# Fitting a minibinder to a bacterial sigma factor domain

This site mixes oily side chains, which favor burial, with charged and polar ones, which are costly to pull out of water without a partner. A binder has to accommodate both. The target is a bacterial RNA polymerase sigma factor 70 region 4 type 2 domain-containing protein, possibly just one domain of it, and the binder is a helical miniprotein of 85 residues.

Target sequence: MFPPLTPEEIILEEENRSILYAALDQLPPIQARRVYAHYILGKKKSEIAKAENVVESSICDSIRRGLKNLSELLKNFH

Starting binder: SEAALKAKLKRLLRIYFKMNEAAGGDMSDAAKQVVQKIQNVDDDPDITLDDLLELQAPLLLVMKKVYVKAKGLEKEEAKRFGEPQ

In silico complex, binder last:
Amino acid sequence: MFPPLTPEEIILEEENRSILYAALDQLPPIQARRVYAHYILGKKKSEIAKAENVVESSICDSIRRGLKNLSELLKNFH
Amino acid sequence: SEAALKAKLKRLLRIYFKMNEAAGGDMSDAAKQVVQKIQNVDDDPDITLDDLLELQAPLLLVMKKVYVKAKGLEKEEAKRFGEPQ
């Protein structure tokens, strides 16, 4: 059964979702695209590599750097 | 502070579970990894503030996946990030 979000949970989710989008917009475009494809669209790293015609290690590196950049950007949003 | 960030991560994780249950309950491998790390955060005496900060991004990303699925926005979000149709 789906439990409802409380009003405080709704606000927290909205705030953090907005912060995530602002942070994604600041990433280098290639990193943002690959992070989004893997985490939000649910694509495997191998699928992203095939679609972009690159080796999988390039996708892994871009995602690792993207997550590190996001972590740094999120420090500025408390 | 580490305590405040732990509390925030746990509150966000509860929100994730509520939203994910409504969206069908499936968890990607990425979601499983970040969830497990947050659930075990009190068991690691060596965890640092930087370790906790590194958990925020993957958690927010998997929460966004569930939000997009729950709202039926997959097609619109694909346009925003330049995915082929």

Every structure and every change in binding here comes from computation, not measurement. Each mutation is made in the best design so far and is carried forward only where stated.

## The binder's third and fourth helices

Does Leu53 to Asn make the modelled binder stickier to the target?

Prediction: No, about equally sticky. Both side chains rest against target Lys75, suggesting that this contact does not need an oily residue.

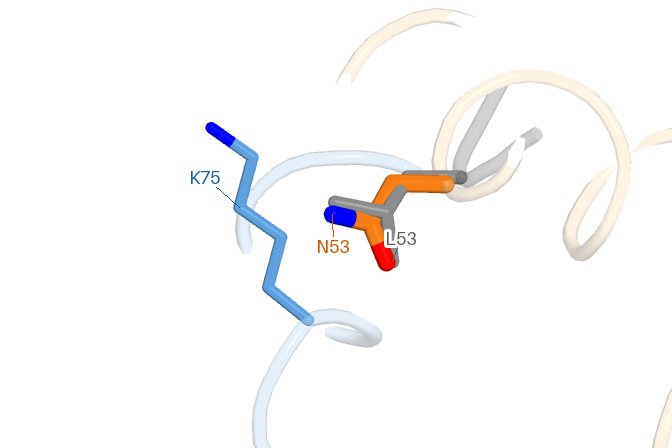
Binder Leu53 (gray) to Asn (orange), beside target Lys75 (blue). Here and below, any dashes link polar atoms that lie close in one sampled model; the text goes by what most predictions agree on, which may be fewer bonds.

Is the Gln56 to Leu mutant predicted to bind better than, worse than, or the same as the best design so far?

Prediction: Far worse. Glutamine only grazes target Leu74, and the mutant cannot be placed reliably on the target. So faint a contact does not explain the loss.

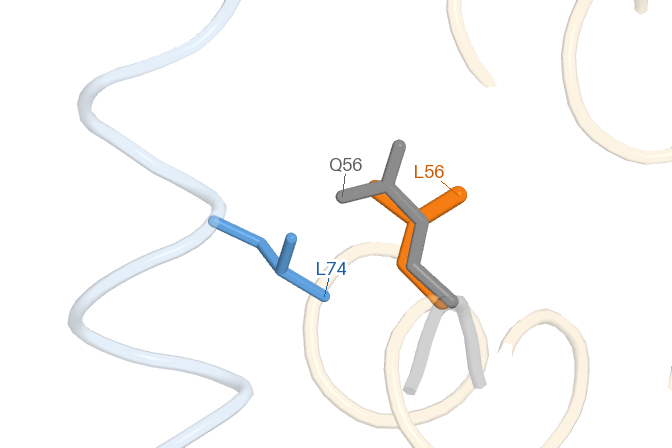
Gln56 to Leu near target Leu74, with the mutant overlaid on the earlier pose.

Would Phe81 to Trp strengthen the binder's computed grip?

Prediction: No, binding stays roughly where it was. The larger ring keeps target Tyr36 and also reaches Tyr21 and Ala32, but binder Arg80 loses its salt bridge to target Asp25. The changes may offset each other.

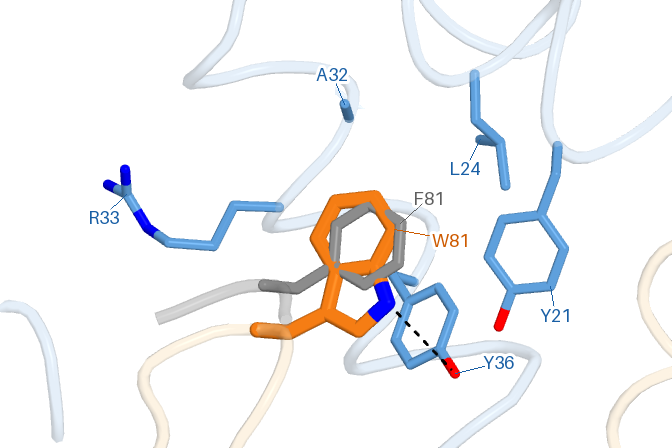
Phe81 to Trp among target Tyr21, Ala32 and Tyr36.

What's the likely effect of Leu60 to Arg?

Prediction: Likely a large loss in binding. Leucine lies against target Asn16, Leu20 and Leu74, whereas arginine only hydrogen-bonds to Asn16. The binder's first helix also suffers: Lys8 loses its hydrogen bond to target Asn16, Arg11 its salt bridge to target Glu8, and Leu12 its contact with the target's own Leu12. A long, charged side chain probably fits poorly on this largely oily patch.

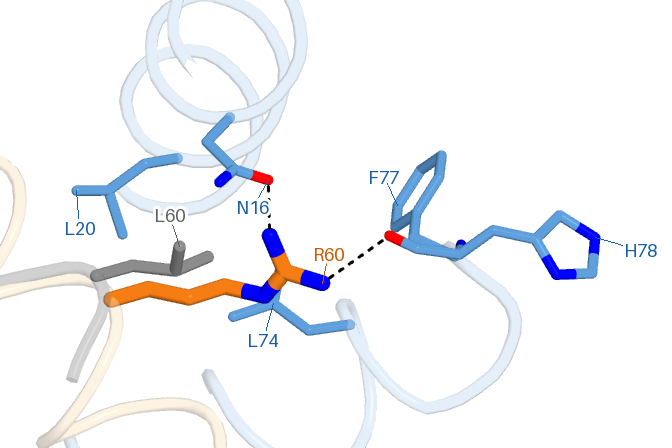
Leu60 to Arg beside target Asn16, Leu20 and Leu74.

Evaluate Glu54 to Gln: is the expected result a better, worse or equivalent binder?

Prediction: A far worse binder. Glutamate merely brushes target Ser71, yet its neutral counterpart leaves the complex without a dependable arrangement. The charge may matter, but the contacts do not show why.

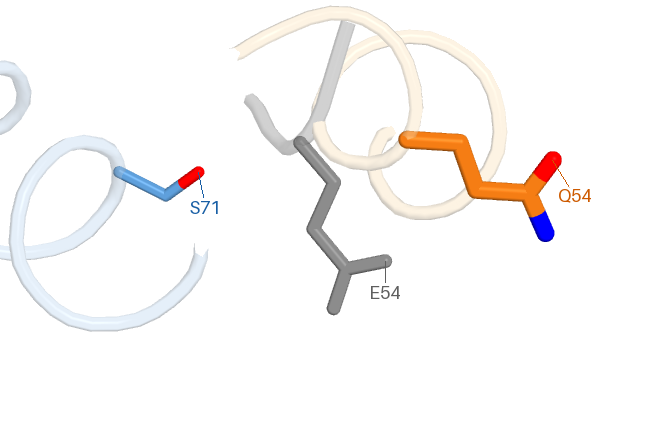
Glu54 to Gln near target Ser71, with the mutant superimposed on the earlier pose.

## The binder's tail loop and first helix

Is the Glu83 to Ala mutant predicted to bind worse than the best design so far?

Prediction: No, they're comparable. Glutamate touches target Leu41, while alanine makes no lasting contact. Binder Glu77 and Phe81 both gain packing against target Tyr21, which may compensate.

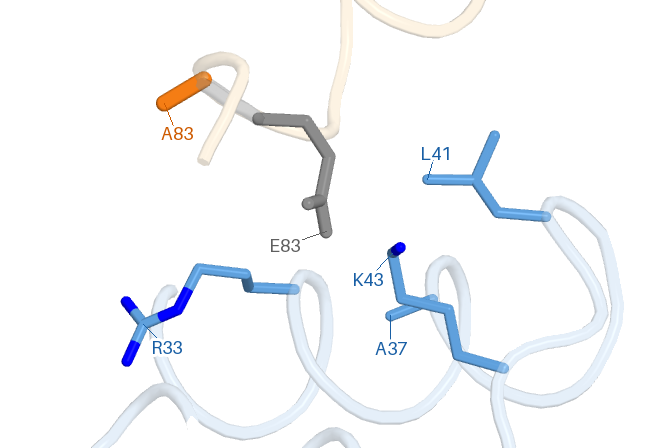
Glu83 to Ala near target Ala37, Leu41 and Lys43.

Does Lys18 to Ser make the modelled binder stickier?

Prediction: No, about equally sticky. Lysine lies along target Pro3, Leu5 and Glu9, with a hydrogen bond to the Pro4 backbone and a salt bridge to Glu9. Serine offers just a hydrogen bond to the Pro3 backbone, and the bridge from binder Arg80 to target Asp25 disappears too. A well-connected residue can apparently be replaceable, perhaps because water competes for its polar contacts.

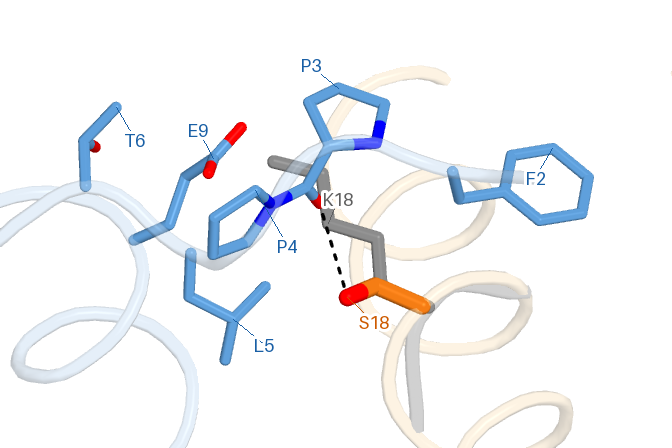
Lys18 to Ser alongside target Pro3, Pro4, Leu5 and Glu9.

Is Arg11 to Val better, worse or the same for predicted binding?

Prediction: Far worse. Arginine forms a salt bridge with target Glu8 and leans on target Leu12. With valine, no trustworthy bound structure emerges, so the cause is uncertain. Valine branches close to the backbone, which may unsettle this helix regardless of the lost charge.

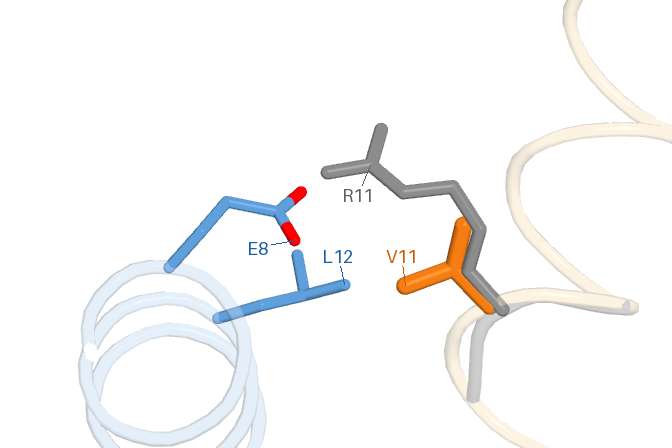
Arg11 to Val near target Glu8 and Leu12, with the mutant overlaid on the earlier pose.

Would Glu83 to Val strengthen the computed grip?

Prediction: Yes, it strengthens binding. Valine keeps the contact with target Leu41 and adds Ala37 and Lys43. Binder Pro84 now meets target Ala51, although binder Lys18 loses its hydrogen bond to the target's Pro4 backbone. Alanine also removes the charge but brings no gain, so the benefit probably comes from valine's larger nonpolar surface. This mutant becomes the best design so far, and Val83 is carried forward.

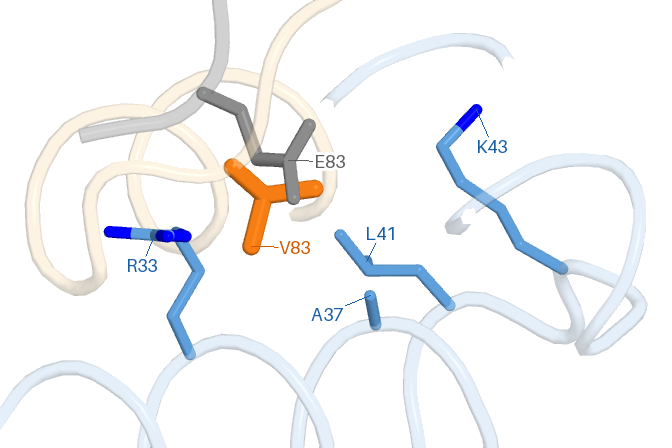
Glu83 to Val near target Ala37, Leu41 and Lys43.

## Around target Ile40 and Leu12

What's the likely effect of Lys64 to Ala?

Prediction: Likely a gain in binding. Lysine stretches across target Arg17, Leu20 and Ile40, while alanine touches only Ile40. Elsewhere, binder Glu21 gains contact with target Phe2, and binder Glu77 with target Tyr21. Trimming the side chain may relieve crowding or remove an awkward positive charge near target Arg17. Ala64 joins Val83 in the best design so far.

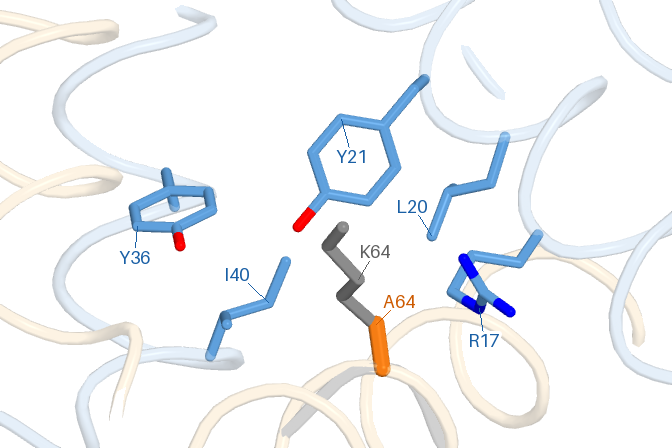
Lys64 to Ala among target Arg17, Leu20, Tyr21 and Ile40.

Evaluate Arg11 to Ala: is the predicted binder better, worse or equivalent?

Prediction: Equivalent. In this design, arginine touches target Leu12 but has no salt bridge to Glu8, and alanine hardly reaches that leucine. Binder Met19 gains contact with target Phe2, and binder Ala22 with Phe2 and Pro3, while binder Lys18 and Glu21 lose packing against target Glu9 and Phe2, respectively. Alanine suits a helix better than valine, which could explain their different outcomes, though the parent designs also differ.

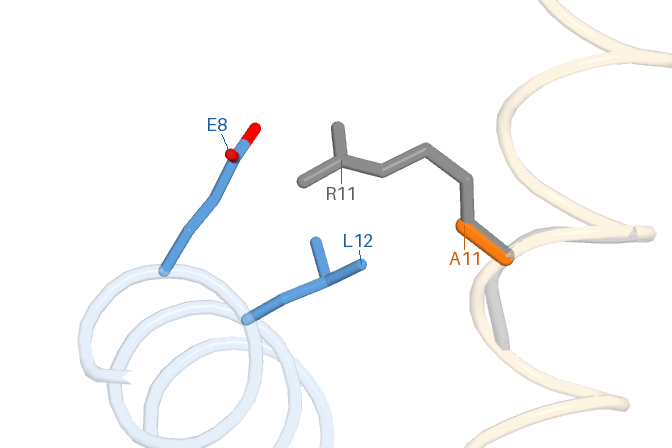
Arg11 to Ala near target Glu8 and Leu12.

Compared with the best design so far, is Lys65 to Arg expected to bind better, worse or the same?

Prediction: The same. Arginine keeps lysine's contact with target Ile40 and adds hydrogen bonds to the backbone of Ile40 and Leu41. These may do little more than replace bonds to water.

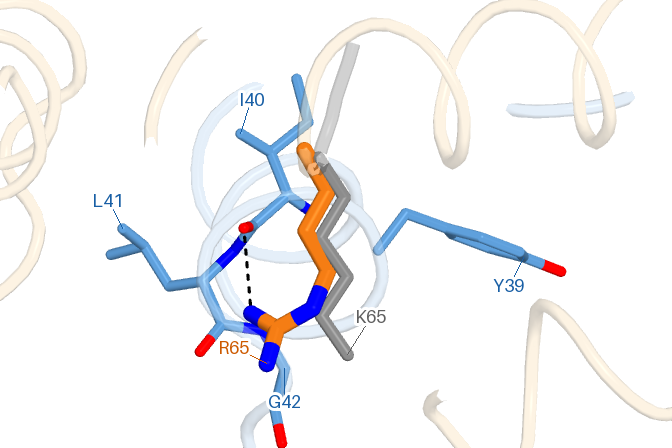
Lys65 to Arg beside target Tyr39, Ile40 and Leu41.

Is the Ile15 to His mutant predicted to bind worse than the best design so far?

Prediction: No, they're comparable. Histidine keeps target Leu5 and Glu9 but gives up Leu12 and Glu13. Binder Arg11 and Leu12 also lose their packing in this area. In possible compensation, binder Lys8 and Leu60 reach target Phe77, and binder Leu61 reaches target Leu24.

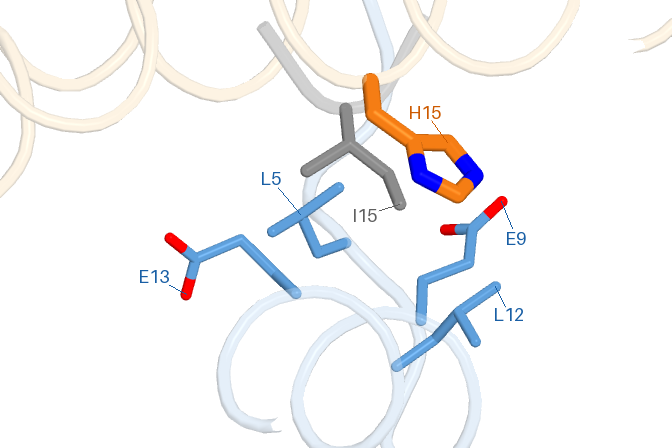
Ile15 to His among target Leu5, Glu9, Leu12 and Glu13.

## The contact face of the binder's third helix

Does Leu61 to Ile make the modelled binder stickier?

Prediction: No, about equally sticky. Both residues touch target Tyr39 and Ile40, but isoleucine trades Leu20 and Val35 for Leu70, and binder Ala57 picks up target Ser71. This oily patch seems to accept either shape.

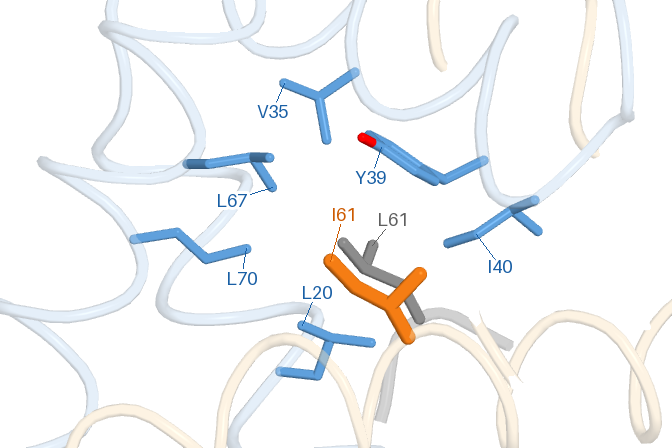
Leu61 to Ile among target Leu20, Val35, Tyr39, Ile40 and Leu70.

Would Leu60 to Val strengthen the computed grip?

Prediction: No, binding stays roughly where it was. Valine no longer reaches target Leu74 but still covers Asn16 and Leu20. Set beside the arginine result, this suggests that nonpolar character matters more here than leucine's full reach.

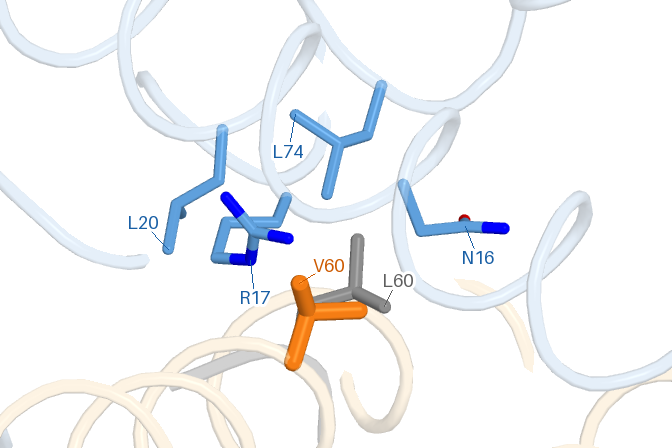
Leu60 to Val beside target Asn16, Leu20 and Leu74.

What's the likely effect of Lys65 to Val?

Prediction: Likely a loss in binding. Valine still touches target Ile40, and binder Val83 even gains target Arg33, so the contacts do not explain the decline. Since arginine is tolerated, this position may prefer a long, positive, helix-friendly side chain.

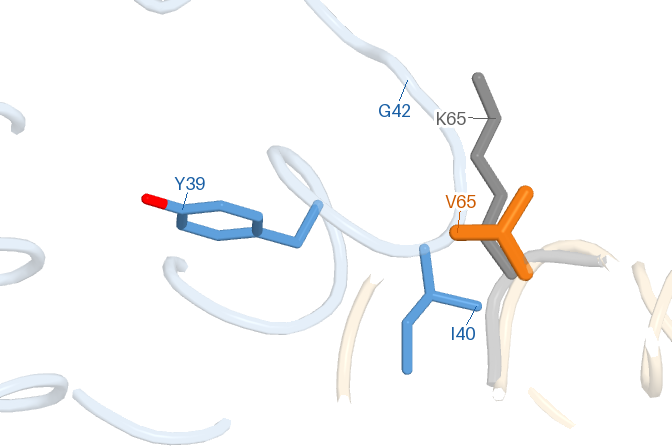
Lys65 to Val beside target Tyr39, Ile40 and Gly42.

## The whole interface

The best design overall combines Glu83 to Val with Lys64 to Ala. It is predicted to bind far better than the starting design, and its interface is modelled with confidence.

Final binder: SEAALKAKLKRLLRIYFKMNEAAGGDMSDAAKQVVQKIQNVDDDPDITLDDLLELQAPLLLVMAKVYVKAKGLEKEEAKRFGVPQ

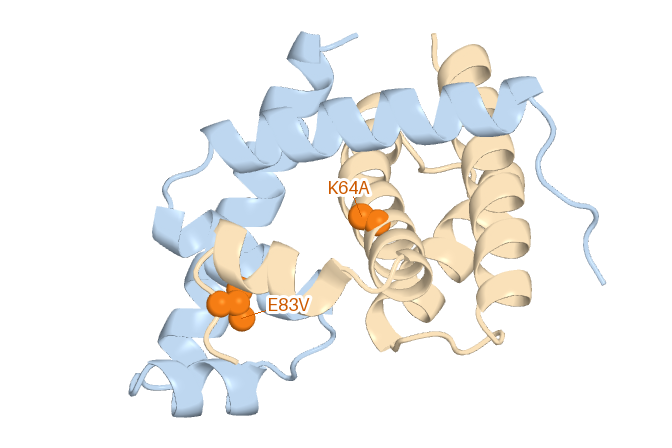
The final complex, with the target pale blue, the binder pale orange, and binder Ala64 and Val83 as orange spheres.

The predictions favor a nonpolar center, with binder positions 60 and 61 covering target Leu20, Tyr39, Ile40 and their neighbors. Leucine serves at both, and valine at 60 or isoleucine at 61 does about as well. They also favor a small alanine at 64, facing target Ile40, and a compact, oily valine at 83, against target Ala37, Leu41 and Lys43.

Around that center, binder position 65 suits lysine or arginine, and 81 accepts either phenylalanine or tryptophan against target Tyr36. The binder's first helix makes broad contact, yet tolerates alanine at 11, histidine at 15 or serine at 18, each tried separately.

The predictions argue against arginine at binder position 60 and valine at 11 or 65. They also favor keeping binder Glu54 and Gln56, even though both scarcely meet the target.